Side-chain requirements for a minibinder against short-chain flavodoxin

This site on short-chain flavodoxin poses a problem of mixed chemistry. It is built largely from loops, where aromatic and aliphatic side chains lie among asparagines and lysines, so a binder has to cover nonpolar surface while accommodating the polar groups beside it. The binder here is a 71-residue protein with three helices. All structures and binding outcomes are computed predictions, and none has been measured.

Target sequence: MIGMTYDMGYLPIILASNTGNTRTFISFIQEHTKRDLQVIEDFNNPFPNNNRLAIGSYTWGNGKIPKRLKEYLIENHLQLYGKEIFIFGSGNSVYPKFCGAVEGIKKICLDCGADVITAFKFEQRFNQQKLTEQELYNLIGSIKYWSR

Starting binder sequence: SEEEDEEGKEDGKEDVQILLEALKKGVSKEYVIEQLQNLIDGAESISDNPDAVEEYKEIARAALEEVKALQ

In the starting model, helix 1 of the binder sets Ile18 and Leu19 against the target's Tyr95 and its neighbours, while Glu14 and Asp15 hydrogen-bond to target Asn62. Binder Leu39, Ser45 and Ile46 of helix 2 and Tyr56 of helix 3 gather around target Trp60. Each design mutates the parent sequence, meaning the best binder so far, and is compared with it. Residues are the binder's unless identified as the target's.

With isoleucine in place of Gly42, in helix 2, predicted affinity falls. The glycine only grazes target Asn18 and Trp60, whereas isoleucine rests against both and against target Tyr58. Leu39, however, loses its packing with target Trp60, which suggests that the added bulk displaces a more useful contact.

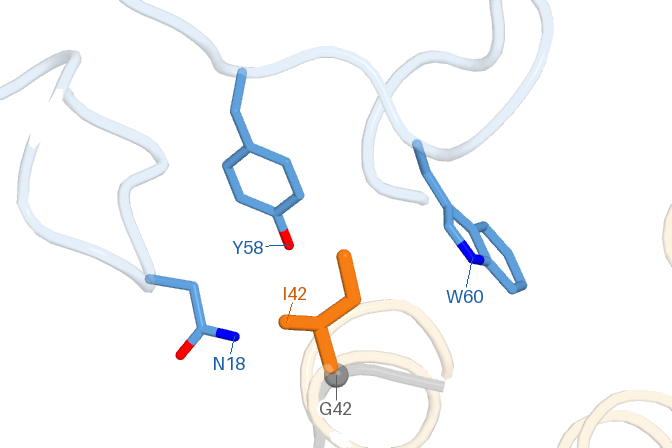
Isoleucine in place of Gly42 beside target Asn18, Tyr58 and Trp60, with the old side chain gray, the new one orange and target residues blue. Throughout, dashed lines are the polar contacts of just the one model drawn; the text counts only contacts that most of the models share.

Proline in place of Ala43, together with lysine in place of Ile59, is predicted to be strongly deleterious. Ala43 in helix 2 lightly touches target Trp60, while Ile59 in helix 3 makes no lasting target contact. The mutant cannot be placed reliably on the target. Proline may distort its helix, or lysine may unsettle the fold.

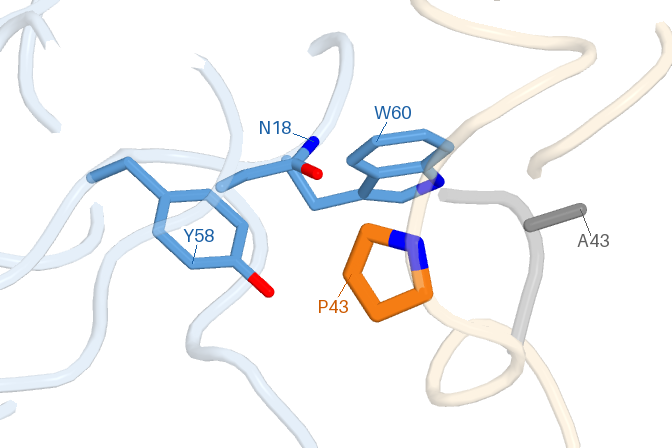
Proline in place of Ala43, overlaid on the parent's pose, with target Asn18, Tyr58 and Trp60.

A design with isoleucine in place of Leu19 and serine in place of Ile46 is predicted to bind more weakly. Position 19 keeps its contact with target Tyr95 but loses target Val94. Ser46 still meets target Trp60, though it offers the ring less nonpolar surface. Either change could account for the loss.

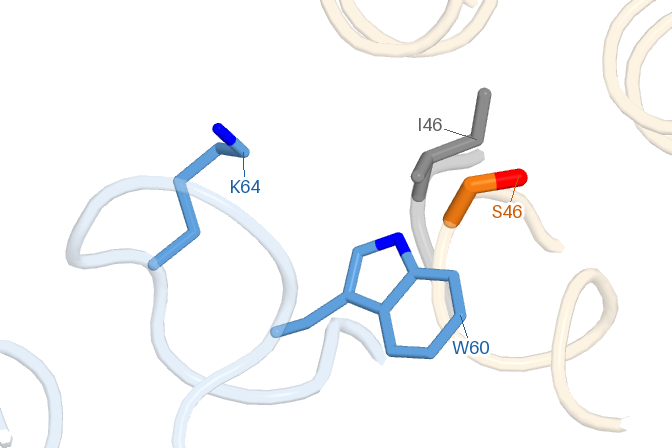
Serine in place of Ile46, with target Trp60 and Lys64.

With glycine in place of Asp15, in helix 1, predicted affinity rises. The aspartate lies against target Gly61 and Tyr95, hydrogen-bonds to the backbone of target Asn62 and pairs with target Lys64, whereas glycine merely brushes target Tyr95. Asp11 takes over the salt bridge, and Tyr31 and Gln35 gain packing against target Val94 and Asn92 respectively, although Tyr56 loses its hydrogen bond to target Trp60. Burying a polar side chain here may cost more than its bonds repay. This design becomes the parent sequence.

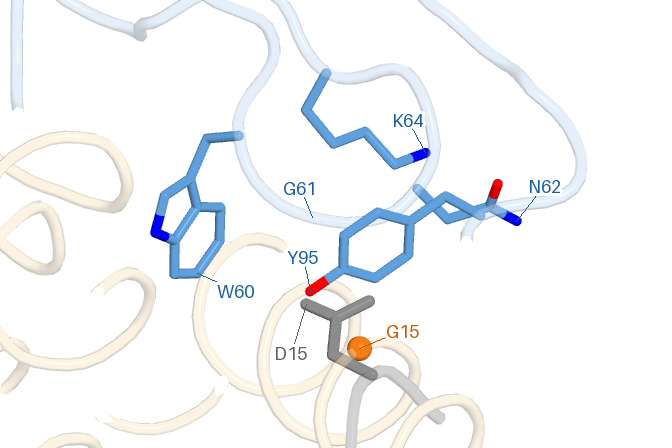
Glycine in place of Asp15, with target Trp60, Gly61, Asn62, Lys64 and Tyr95.

Tyrosine in place of Gly12, also in helix 1, is expected to hurt. A marginal contact with target Trp60 becomes full packing, and Asp11 joins in. Yet Leu39 loses both its packing and its backbone hydrogen bond to that tryptophan, and Tyr31 shifts from target Val94 to target Asn92. The new ring appears to compete with existing contacts.

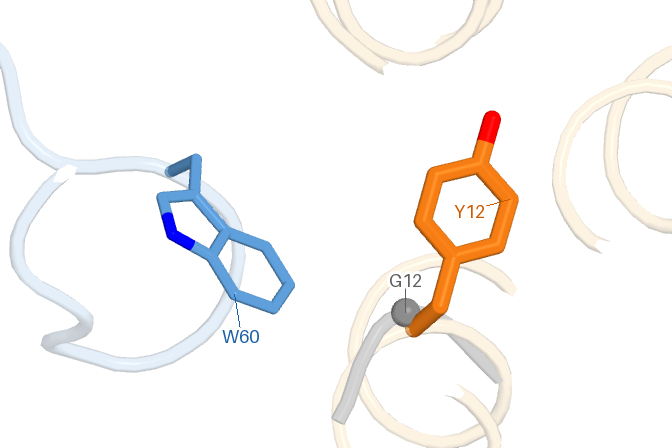
Tyrosine in place of Gly12, with target Trp60.

When the binder carries leucine in place of Ser45, the modelled interface deteriorates sharply. This serine, near the end of helix 2, hydrogen-bonds to target Tyr58, lies against target Trp60 and shares a backbone-to-backbone hydrogen bond with target Lys67. Leucine yields no dependable binding mode, plausibly because it is too large for the space.

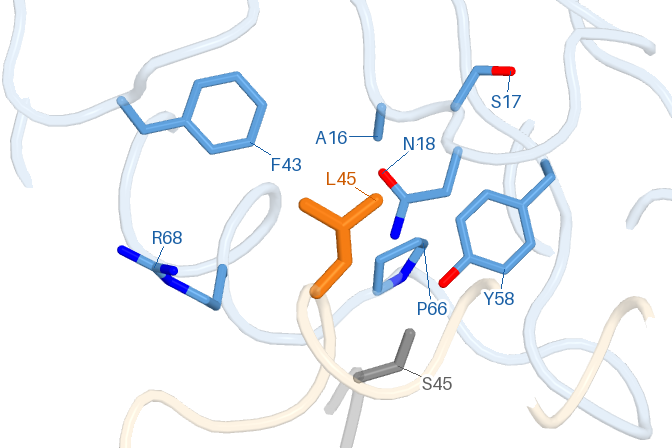
Leucine in place of Ser45, with target residues including Asn18, Tyr58, Pro66 and Arg68.

Alanine in place of Ser45 is predicted to be neutral. It gives up the hydrogen bond to target Tyr58, keeps the contacts with target Trp60 and Lys67, and adds packing against target Pro66. Asn38 also loses its contacts with target Asn18 and Thr19. Small size therefore seems to matter more than the hydroxyl. The parent sequence keeps serine.

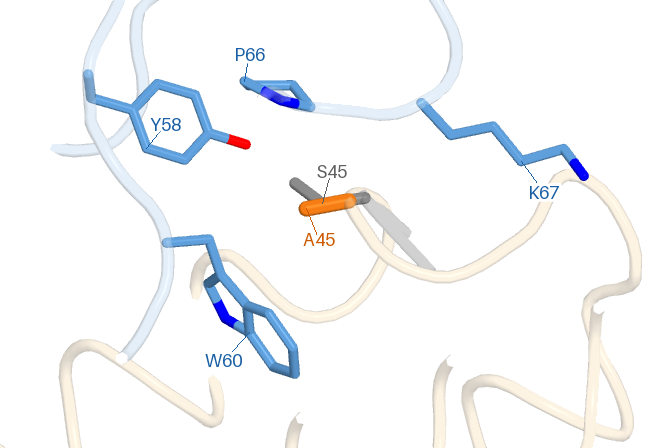
Alanine in place of Ser45, with target Tyr58, Trp60, Pro66 and Lys67.

Glutamate in place of Asn38, combined with alanine in place of Ser47, lowers predicted affinity. Position 38 in helix 2 still touches target Thr19 but loses its backbone hydrogen bond to target Asn18, and Ser45 comes away from target Trp60. Loop position 47 only skims target Lys67 in either form. The contacts point toward the glutamate, but its effect is not isolated.

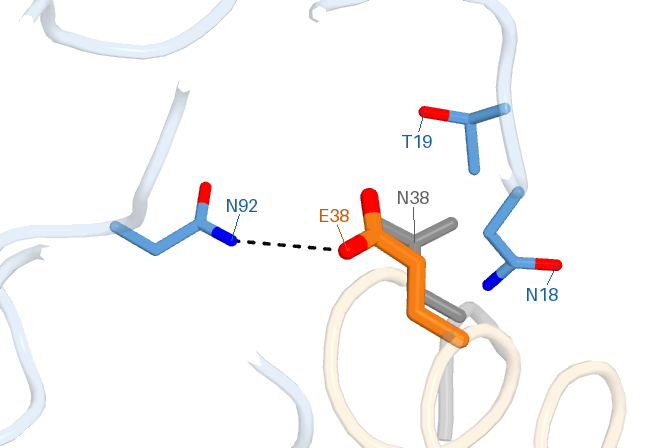
Glutamate in place of Asn38, with target Asn18, Thr19 and Asn92.

With serine in place of Gly42, the binder is predicted to bind much more weakly. Serine hydrogen-bonds to target Asn18 and Trp60 and presses against target Asn18 and Tyr58, while Asn38 loses its backbone bond to target Asn18. As with isoleucine, a side chain here may disturb the close approach of helix 2. The contacts do not explain why the smaller serine fares worse.

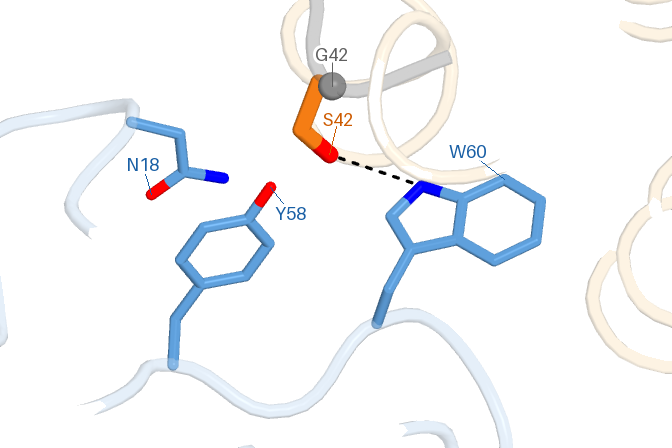
Serine in place of Gly42, with target Asn18, Tyr58 and Trp60.

Phenylalanine in place of Leu19 is expected to hurt severely. Leucine fits against target Val94 and Tyr95, and the mutant has no confidently modelled position on the target. Both residues are nonpolar, so the likely difficulty is the size and shape of the rigid ring.

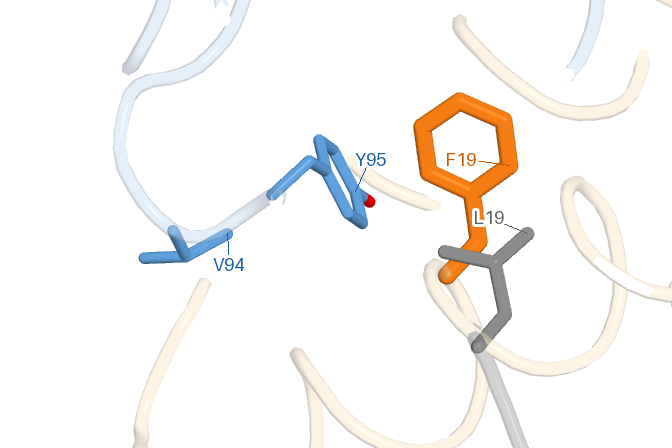
Phenylalanine in place of Leu19, with target Val94 and Tyr95.

With tyrosine in place of Glu4 and methionine in place of Ser45, predicted affinity falls steeply. Glu4, early in helix 1, forms a salt bridge with target Lys67, and tyrosine offers no steady contact in return. Met45 keeps the backbone bond to that lysine but trades target Tyr58 and Trp60 for target Pro66 and Arg68. Both lost charge pairing and added bulk may contribute.

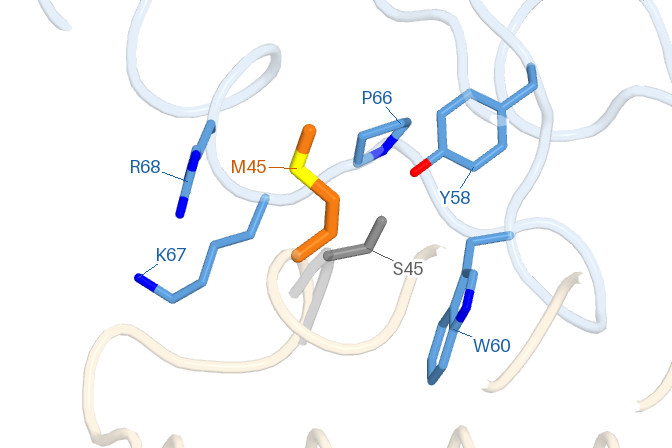
Methionine in place of Ser45, with target Tyr58, Trp60, Pro66, Lys67 and Arg68.

Alanine in place of both Leu39 and Gly42 is predicted to be highly deleterious. In the parent, Leu39 engages target Trp60 through its side chain and backbone, with Gly42 close by. No reliable complex emerges for the mutant. It removes nonpolar surface at one position and adds a methyl group in close quarters at the other, and the two effects cannot be separated.

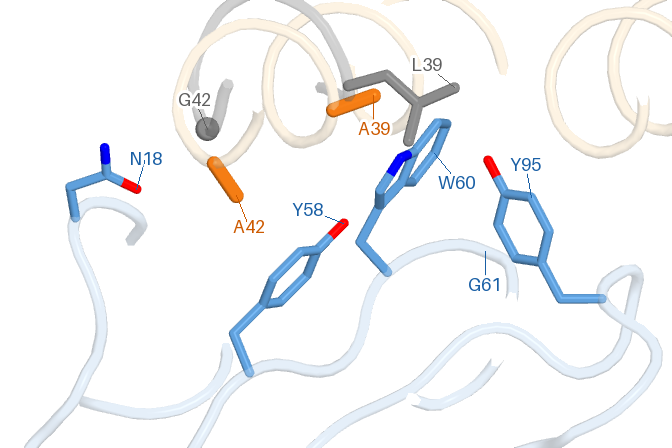
Alanine in place of Leu39 and Gly42, with target Asn18, Tyr58, Trp60, Gly61 and Tyr95.

Tryptophan in place of both Leu19 and Ser45 makes the modelled interface deteriorate greatly. The original residues meet target Val94 and Tyr95 on one side and target Tyr58, Trp60 and Lys67 on the other, but the mutant's placement is uncertain. This is consistent with the poor tolerance of bulk already seen at each position alone.

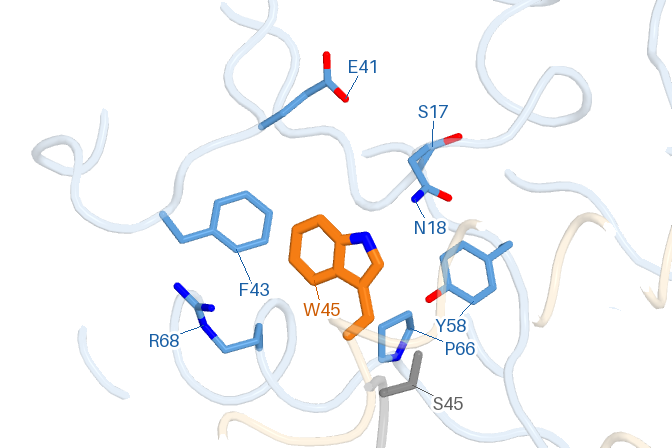
Tryptophan in place of Ser45, with target residues including Asn18, Tyr58, Pro66 and Arg68.

A design with arginine in place of Glu14 and leucine in place of Gly42 is predicted to bind far more weakly. It reverses the charge of a residue that hydrogen-bonds to target Asn62 and puts a large side chain beside target Trp60. No trustworthy arrangement results. Earlier results at position 42 make leucine a suspect, without clearing arginine.

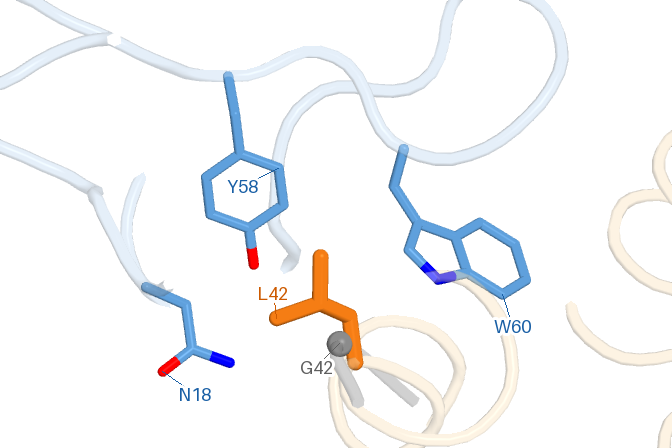
Leucine in place of Gly42, with target Asn18, Tyr58 and Trp60.

With valine in place of both Tyr31 and Ile46, predicted affinity rises substantially. Position 31, early in helix 2, gives up its contact with target Val94, while Val46 stays against target Trp60. Ser45 gains a hydrogen bond to the backbone of target Lys67 and loses the one to target Tyr58. Gln35 loses its hydrogen bond to target Asn92, and Asn38 its packing with target Thr19. Smaller side chains may let the helix seat better, but the contacts do not clearly explain the gain, and neither mutation can be credited alone. Both join Gly15 in the parent sequence.

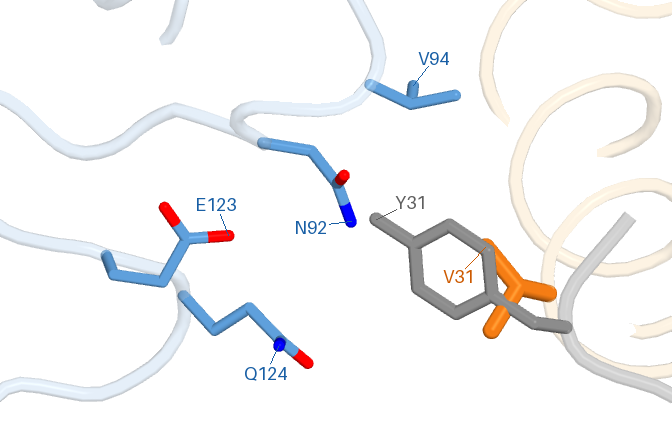
Valine in place of Tyr31, with target Asn92, Val94, Glu123 and Gln124.

Asparagine in place of Gly15 is predicted to be strongly deleterious. Like the original aspartate, it contacts target Gly61 and Tyr95 and bonds to the backbone of target Asn62. Meanwhile, Glu14 loses its hydrogen bond to target Asn62, and Ser45 switches from the backbone of target Lys67 back to target Tyr58. Both polar side chains trail glycine, suggesting that this space is best left open.

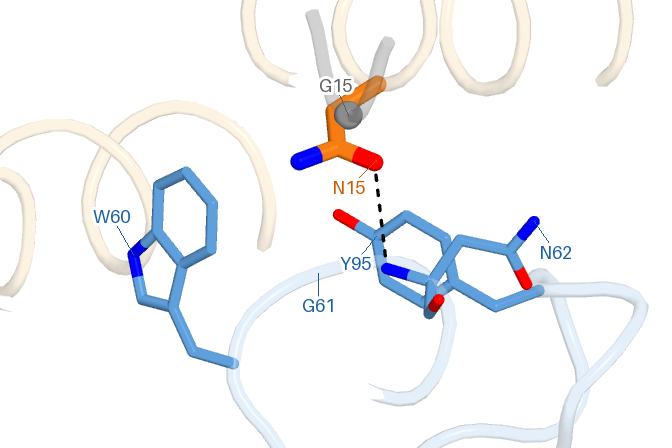
Asparagine in place of Gly15, with target Trp60, Gly61, Asn62 and Tyr95.

Methionine in place of Ser45, now as a single mutation, is expected to hurt considerably. It spreads across target Trp60, Lys64, Pro66 and Lys67 but lacks the hydrogen bond to the backbone of target Lys67. Broader packing apparently does not compensate for the fit of a small residue.

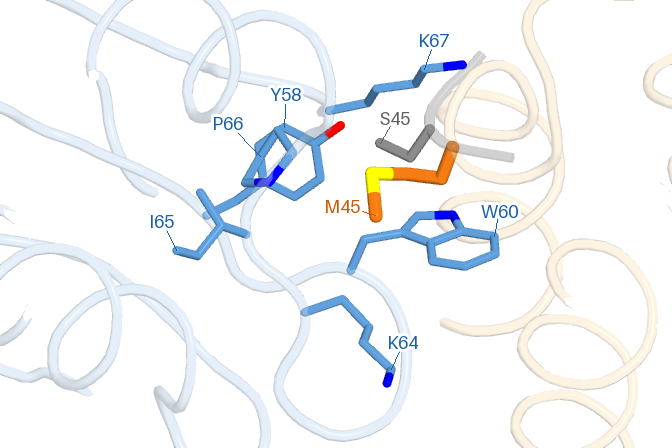
Methionine in place of Ser45, with target residues including Trp60, Lys64, Pro66 and Lys67.

With glutamate in place of Gln35 and isoleucine in place of Val46, the modelled interface deteriorates. Where glutamine rests against target Asn92, glutamate hydrogen-bonds to target Asn92 and Tyr95 and lies against the latter. The restored Ile46 still meets target Trp60, but Ser45 loses its bond to the backbone of target Lys67. The cost could come from partly burying a charge or from extra bulk next to Ser45.

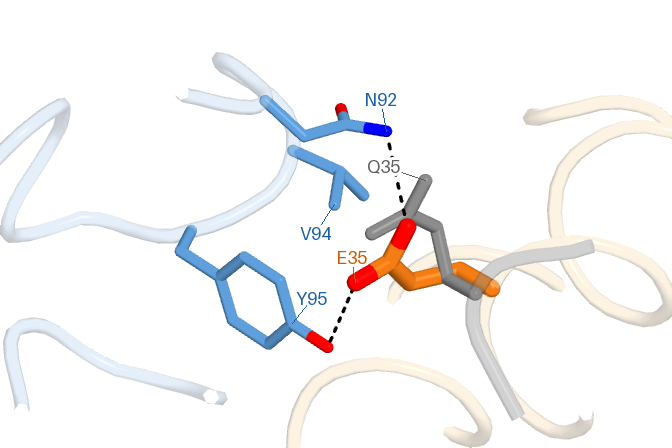
Glutamate in place of Gln35, with target Asn92, Val94 and Tyr95.

Leucine in place of Val27, paired with tyrosine in place of Ser45, is predicted to weaken binding. Loop position 27 contacts target Val94 with either side chain. Tyr45 loses the serine's packing with target Trp60 and its hydrogen bond to target Lys67, which it now only grazes. Tyrosine is the likelier cause, although the contacts do not show why the penalty is milder than with other large residues here.

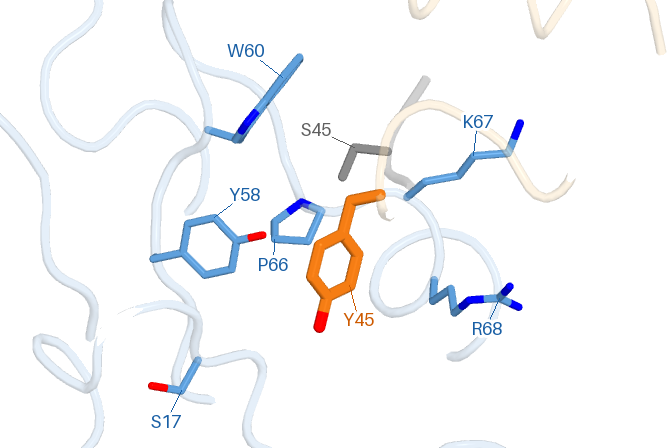
Tyrosine in place of Ser45, with target residues including Tyr58, Trp60, Pro66 and Lys67.

The best design overall carries glycine in place of Asp15 and valine in place of both Tyr31 and Ile46. It is predicted to bind far more tightly than the starting binder, and its interface is modelled with confidence.

Final binder sequence: SEEEDEEGKEDGKEGVQILLEALKKGVSKEVVIEQLQNLIDGAESVSDNPDAVEEYKEIARAALEEVKALQ

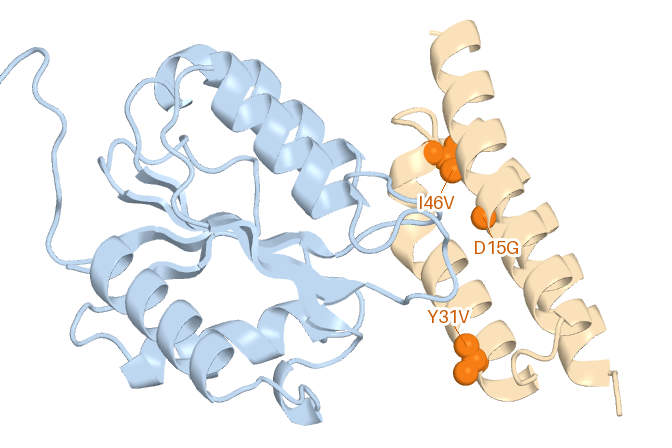
The final complex, with the target pale blue, the binder pale orange and side chains that differ from the start shown as orange spheres.

The predictions favor a binder that covers two nonpolar patches. Target Trp60 is enclosed by Leu39, Ser45, Val46 and Tyr56, and also hydrogen-bonds to the backbone at binder positions 39 and 42. The target loop bearing Val94, Tyr95 and Pro96 takes the aliphatic Ile18, Leu19 and Val27, with leucine the best of the residues tried at position 19. Polar contacts complete the interface: Asp11 pairs with target Lys64, Glu14 bonds to target Asn62, the backbone of Asn38 to target Asn18, and Ser45 to the backbone of target Lys67.

Where the helices approach the target closely, the predictions favor small residues: glycine at positions 12, 15 and 42, and serine or alanine at 45. Valines at 31 and 46 are favored as a pair. The changes to avoid are bulk at 45, aromatic rings at 19, side chains at those glycine positions and, less certainly, proline within helix 2. Added contacts are a poor guide on this surface, since new packing or hydrogen bonds often come with the loss of existing ones and with lower predicted affinity.